Designing a helical binder for an Immunity 22 family protein

How does a small helical protein hold on to a surface that is both oily and acidic? This site on an Immunity 22 family protein from Bacillaceae mixes aromatic and aliphatic side chains with aspartates and glutamates. A binder must cover the nonpolar groups while leaving the charges access to water or a polar partner.

Target sequence: MKEKVSIWVGNFESKDEFLNYTNTEYTEDGDSISSNFEKDFNLIYYDRDLIEKEWVSQSKNNIKDLLKDFSYIDQLIQQFNYTNCEKKFNAAILIYNMEYNAKERKVKFKSNELEFVGVYQYRISIDDRW

Starting binder sequence: MKEAKEKPTLKDYEELKRAKELAKELEETDDSEIQLAKIKEIEKILEKIENKLPHDFTKLKLIIFYFLRKIKERNQ

Predicted starting complex, target first:
């Protein structure tokens, strides 16, 4: 059975801006507060332990380069219709075991932006690259 | 200690190697009791090292989730 992963790419002015947008916060009482990422894309139920995210200082126009250190990238790049993007990106978010199907595809705020790329498939494998 | 992170030691990296070996062993059997015992050992290792090592544990967690689901499906 193939598993699902949902992928976003974007541009953020700094690592701090990226982390502030994507991190879950907690109230003084310990209740979780959805991140702005989770709010903007209406993400209700996913396993926060199964998110991979990265910001890089040098924008990439090749999705393979942007995602090179993410889990299962070798399987994911085979599913992309193109590896060179018309636009450069410096941030990526992957949520494993989640099939995003909400209507929001892109958000912009301040000088930052994030765009849903698609839902991709992978198979659990255990290799030596970890 | 949440506020003061200890430096990683060689024993911490040996624990990571052990966890990866246990994950590979999950594929070697379909016995749910054996798989669950190995998953519990991996989870104990993660509790010790997840916040000490600069390693990305997402793949290991995905493997655990997959096999826990397979165990649940067998026991239906």
């Amino acid at each position: 059975m193939k598993e699902k992963v949902s992928i976003w790419v974007g541009n953020f002015e700094s690592k701090d801006e990226f982390l502030n947008y994507t991190n879950t916060e907690y109230t003084e009482d310990g209740d979780s507060i959805s991140s702005n990422f989770e709010k903007d894309f209406n993400l209700i139920y996913y396993d926060r332990d199964l998110i991979e995210k990265e910001w890089v200082s040098q924008s990439k126009n090749n999705i393979k380069d942007l995602l090179k250190d993410f889990s299962y990238i070798d399987q994911l790049i085979q599913q992309f219709n193109y590896t060179n993007c018309e636009k450069k990106f410096n941030a990526a978010i992957l949520i494993y075991n989640m099939e995003y199907n909400a209507k929001e595809r892109k958000v912009k705020f301040k000088s930052n932006e994030l765009e849903f790329v698609g839902v991709y498939q992978y198979r659990i494998s255990i290799d030596d690259r970890w | 200690m949440k506020e003061a992170k200890e430096k990683p030691t060689l024993k911490d990296y040996e624990e990571l190697k052990r966890a990866k070996e246990l994950a590979k062993e999950l594929e070697e059997t379909d016995d749910s009791e054996i798989q669950l015992a190995k998953i519990k050992e991996i989870e104990k290792i993660l509790e010790k090292i997840e916040n000490k090592l600069p390693h990305d544990f997402t793949k290991l967690k995905l493997i655990i989730f997959y096999f826990l689901r397979k165990i649940k499906e067998r026991n239906q």

The binder's third helix supplies most of the starting contacts, with help from its first. Each variant is compared with the parent sequence, meaning the best design up to that point. All structures and binding effects described here come from computation, not experiment.

What does F65H do in the binder's third helix? The variant ranks about level with the parent sequence, which is kept. Phenylalanine rests against target N97, whereas histidine hydrogen bonds to it and touches target L50. Binder K61 loses its salt bridge to target D49, which may offset that gain.

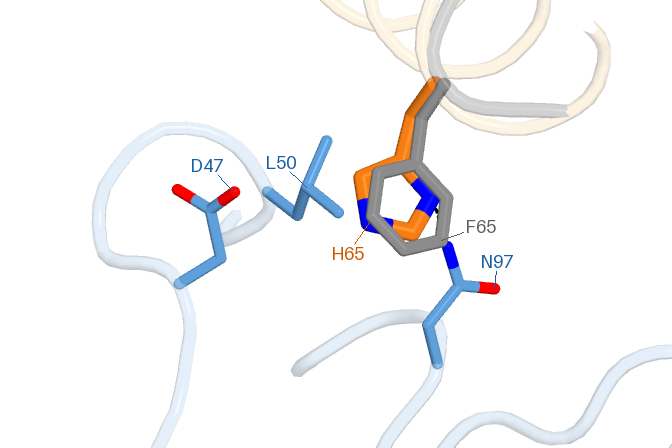
F65H beside target D47, L50 and N97, with the old side chain gray, the new one orange and target residues blue. The close-ups each come from a single predicted structure, whose polar contacts are dashed; the description keeps to bonds found in a majority of the models.

How does L62F fare on the same helix? It is predicted to bind far more weakly. Leucine nestles among target L50, Y72 and Y96, but with phenylalanine the binder cannot be placed reliably. The rigid ring probably does not fit that space.

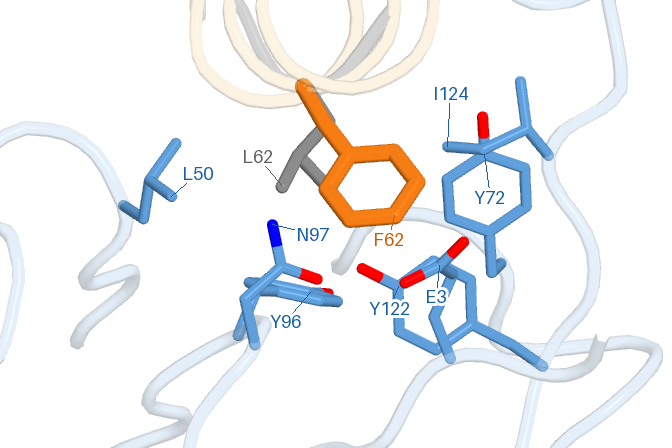
L62F laid onto the earlier design's pose, among target L50, Y72 and Y96.

What about L62Y? This change is expected to reduce affinity sharply. No dependable model of the complex emerges to replace leucine's fit against target L50, Y72 and Y96. Tyrosine presumably brings the same bulk problem, plus a hydroxyl needing a partner.

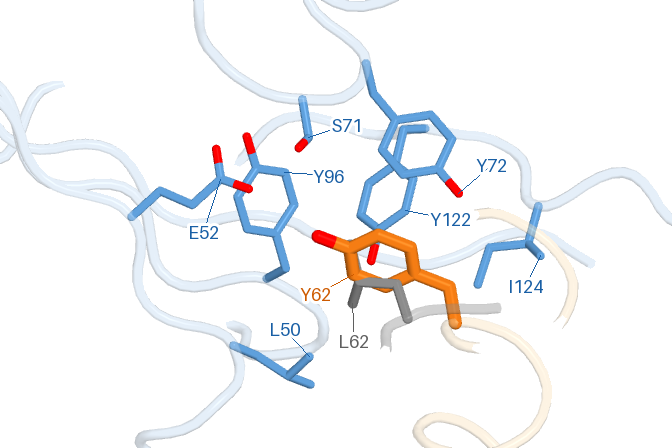
L62Y with target L50, Y72 and Y96.

What follows from R69P, later in that helix? The variant is inferior by the score. Arginine forms a salt bridge with target E3, while the proline variant's placement is uncertain. Proline lacks a backbone amide hydrogen, so it may disrupt the helix.

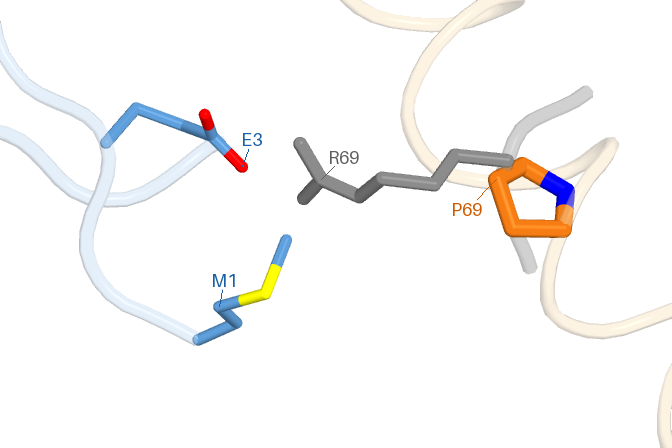
R69P near target M1 and E3.

And how does R69H compare? Predicted binding is essentially unchanged, and arginine stays. Histidine gives up the salt bridge to target E3 and leans on target M1, while binder K59 loses its bridge to target D127. The E3 pairing thus seems dispensable, pointing to the backbone as proline's likelier problem.

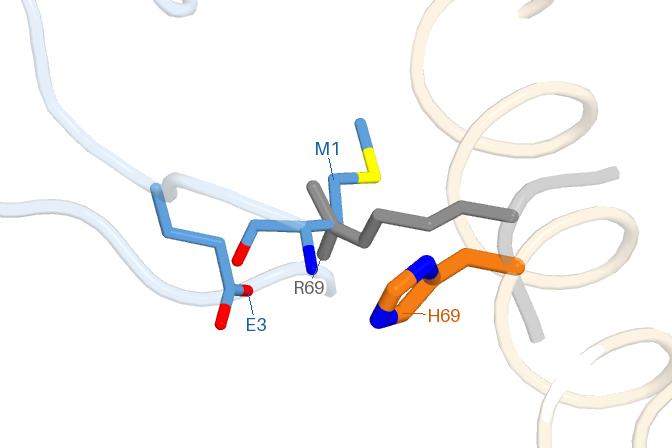
R69H near target M1 and E3.

What is the effect of L62K? The variant ranks far worse. Leucine's seat among target L50, Y72 and Y96 gives way to an unresolved binding arrangement. Lysine is flexible, but burying its charge among these side chains would probably be costly.

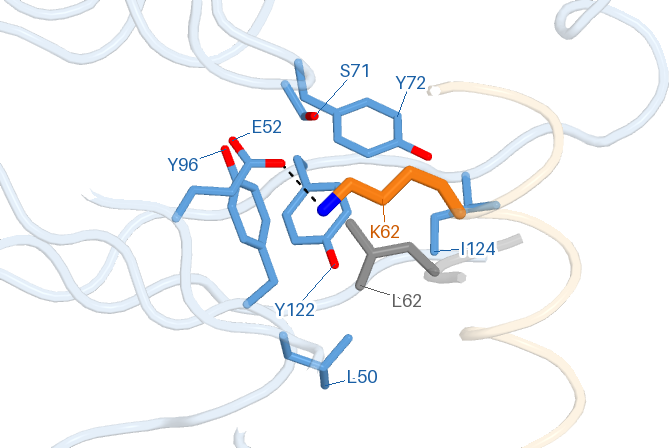
L62K with target L50, Y72 and Y96.

What does E27L do in the binder's first helix? It is expected to leave affinity about the same and is not adopted. Both side chains lie against target I126, suggesting that glutamate's carbon stem already provides enough cover. Elsewhere, binder K24 loses its salt bridge to target D128.

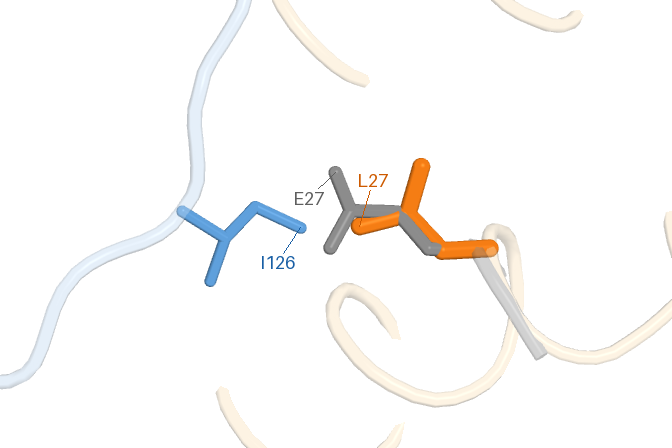
E27L beside target I126.

Back on the third helix, how does Y66R perform? It is predicted to bind worse. Tyrosine covers target I124, whereas the arginine variant has no trustworthy placement. A broad ring likely suits this hydrocarbon side chain better than a charged group does.

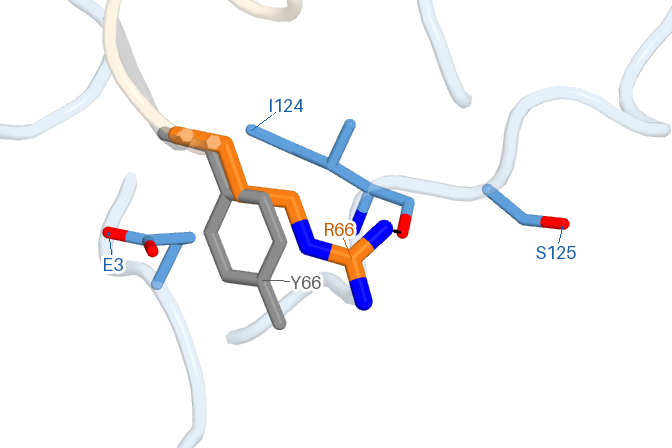
Y66R with target E3, I124 and S125.

What happens with K59Q? The ranking hardly moves, so lysine remains. Glutamine keeps the contacts with target Y72 and W130 but drops the S71 contact and the D127 salt bridge. Lying against the aromatic rings may matter more here than carrying a charge.

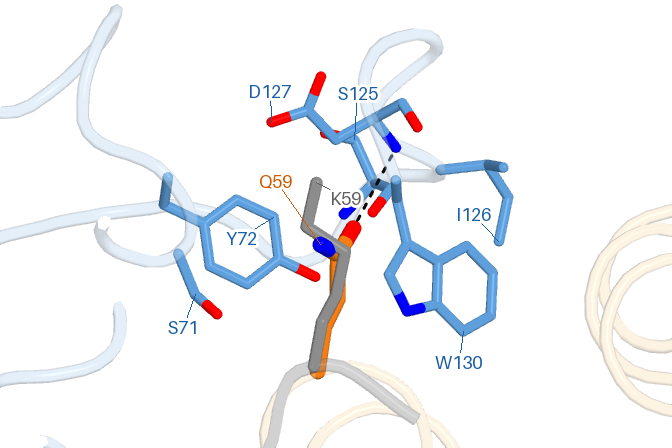
K59Q among target S71, Y72, D127 and W130.

What does D56S bring near the start of the third helix? The variant is predicted to bind more tightly and becomes the parent sequence. Aspartate puts a negative charge close to target E52, while neutral serine hydrogen bonds to it. Replacing repulsion with a compatible polar group plausibly explains the gain.

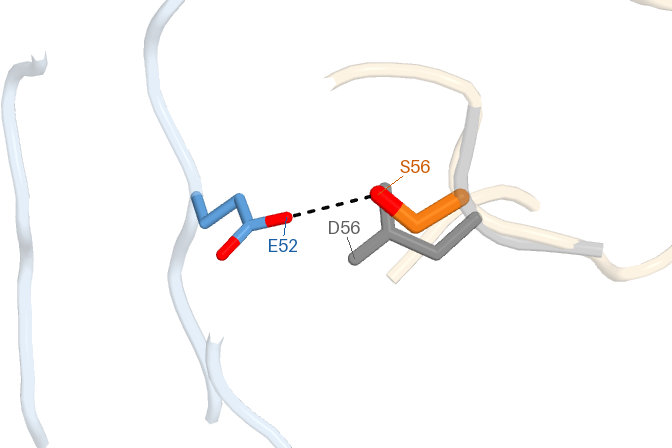
D56S beside target E52.

How does the nearby T58V fare? It is superior by the score and is carried forward with D56S. In the parent sequence, threonine touches target L50, E52 and Y96 and hydrogen bonds to E52. Valine, similar in shape but nonpolar, keeps only the packing against E52 and Y96. Binder H55 now hydrogen bonds to E52, and binder S56 no longer does. The benefit may come from a methyl group suiting this spot while histidine satisfies the carboxylate.

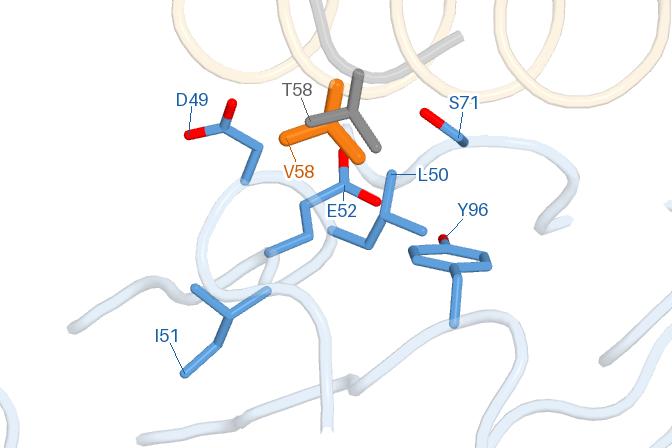
T58V with target L50, E52 and Y96.

What comes of Y66W? The two designs rank about equally, and tyrosine is retained. Tryptophan covers target I124 just as tyrosine does. Taken with Y66R, this suggests that an aromatic face is useful but extra ring area adds little.

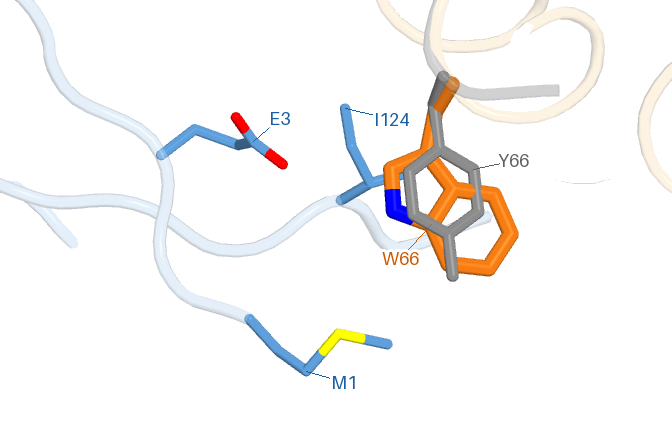
Y66W with target M1, E3 and I124.

What does E3R do in the binder's opening loop? Predicted affinity is much the same, and the change is set aside. Glutamate touches target L19, while arginine instead forms a salt bridge with target D49. Binder K24 loses its bridge to target D128, so one pairing may simply compensate for the other.

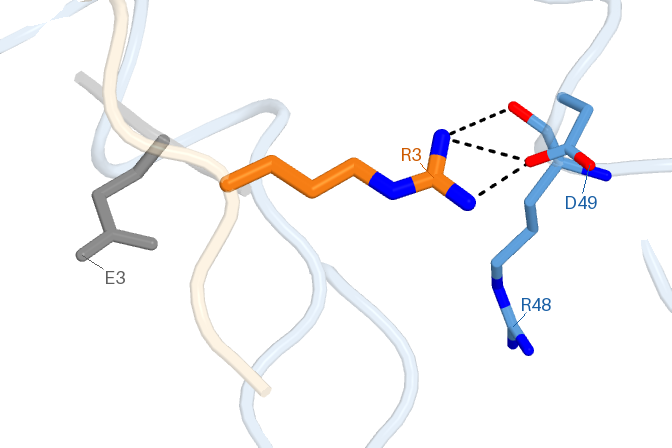
E3R near target R48 and D49, with the old binder laid onto the new pose.

How does L60I compare on the third helix? It is predicted to bind much worse. Both isomers touch target W130, so the local contacts do not explain the size of the drop. However, binder H55 loses its hold on target E52, and binder A23 moves from target I126 to W130. Isoleucine branches next to the backbone, which might disturb how the helices sit.

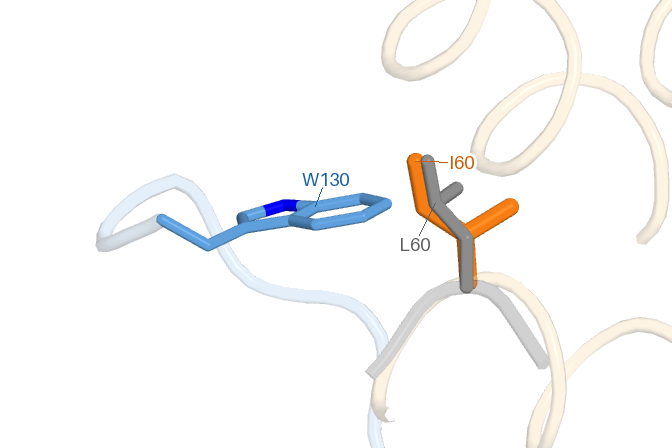
L60I beside target W130.

What is the result of H55S, at the start of that helix? The change is expected to reduce affinity. Histidine touches target E52, D69 and F70, hydrogen bonds to E52 and makes a backbone hydrogen bond with target S71. Serine keeps no lasting contact, probably because it is too short. Binder S56 regains its bond to E52, apparently without making up the loss.

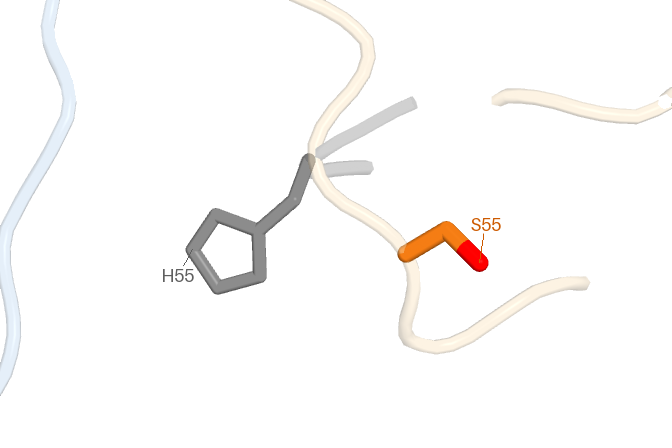
H55S with the old binder laid onto the new pose and no target residue close enough to be drawn.

What does F65V do further along the helix? The variant ranks better and becomes the parent sequence. Both phenylalanine and valine merely graze target N97. Binder K61 gains a contact with target L50, and binder L62 loses one with target Y122. A smaller side chain may let its neighbors settle, though the contacts offer no clear explanation.

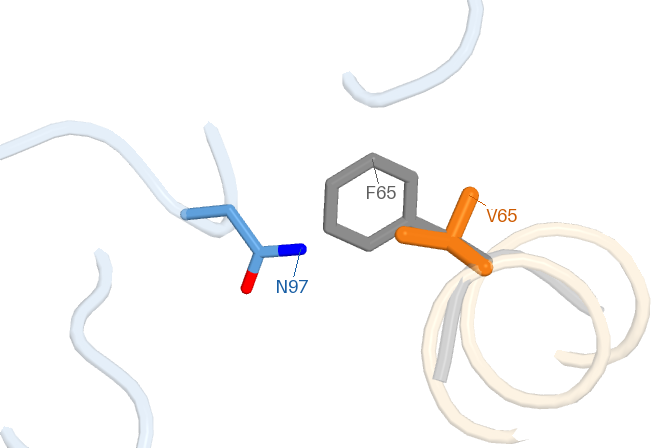
F65V beside target N97.

How does L62Q fare? It is far inferior by the score. Glutamine retains leucine's contacts with target L50, Y72 and Y96, adds Y122 and I124, and hydrogen bonds to Y72. But the whole binder shifts, and binder K24 and E27 lose interactions with target D128 and I126, respectively. The extra contacts probably cannot repay the cost of putting a polar amide in a nonpolar hollow.

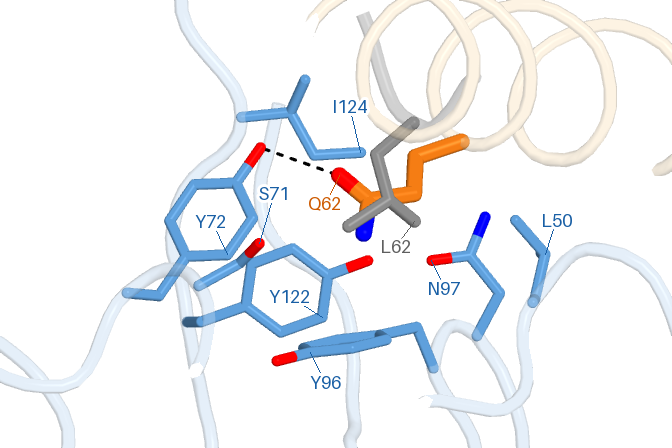
L62Q among target L50, Y72, Y96, Y122 and I124.

What does K24R do in the first helix? It is predicted to bind about as well, and lysine is kept. Arginine preserves the contact with target I126 but not the salt bridge to D128, suggesting that this bridge contributes little.

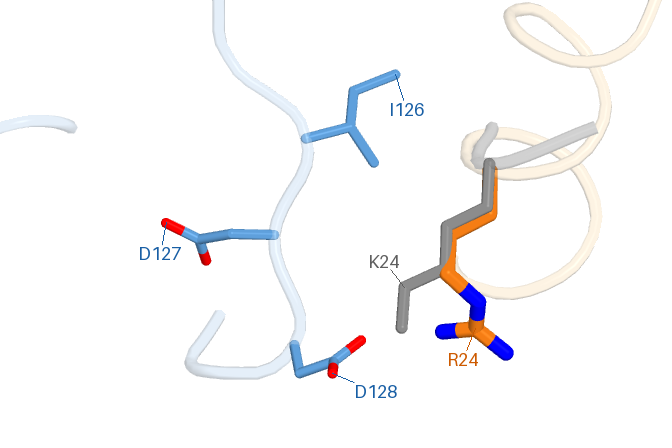
K24R with target I126, D127 and D128.

Which design is best overall? It carries D56S, T58V and F65V, and it is predicted to bind far better than the starting binder.

Final binder sequence: MKEAKEKPTLKDYEELKRAKELAKELEETDDSEIQLAKIKEIEKILEKIENKLPHSFVKLKLIIVYFLRKIKERNQ

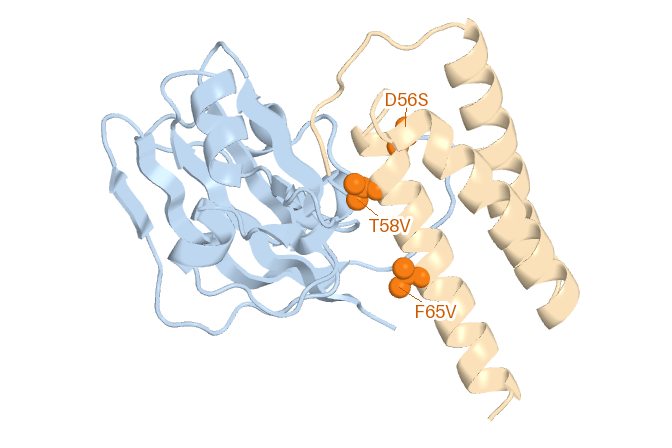
The final complex, with the target pale blue, the binder pale orange and the side chains that differ from the start shown as orange spheres.

So what does this target want from a binder? The predictions favor a nonpolar core along the third helix. Leucine at binder position 62 fits against target L50, Y72 and Y96, where the aromatic, charged and polar replacements tried all rank far worse. Position 60 favors leucine over isoleucine against target W130, and position 66 takes tyrosine or tryptophan over target I124. Binder I63 also covers target I126 and W130, though no variant tests it.

Around target E52, the predictions favor histidine at binder position 55, neutral serine at 56 and valine at 58. Valine is also preferred to phenylalanine at 65. Binder positions 3, 24, 27, 59 and 69 are more forgiving, and no single salt bridge made there appears essential. The choices to avoid are an acid at 56, a short serine at 55, arginine at 66, proline at 69 and, above all, the tested departures from leucine at 60 and 62.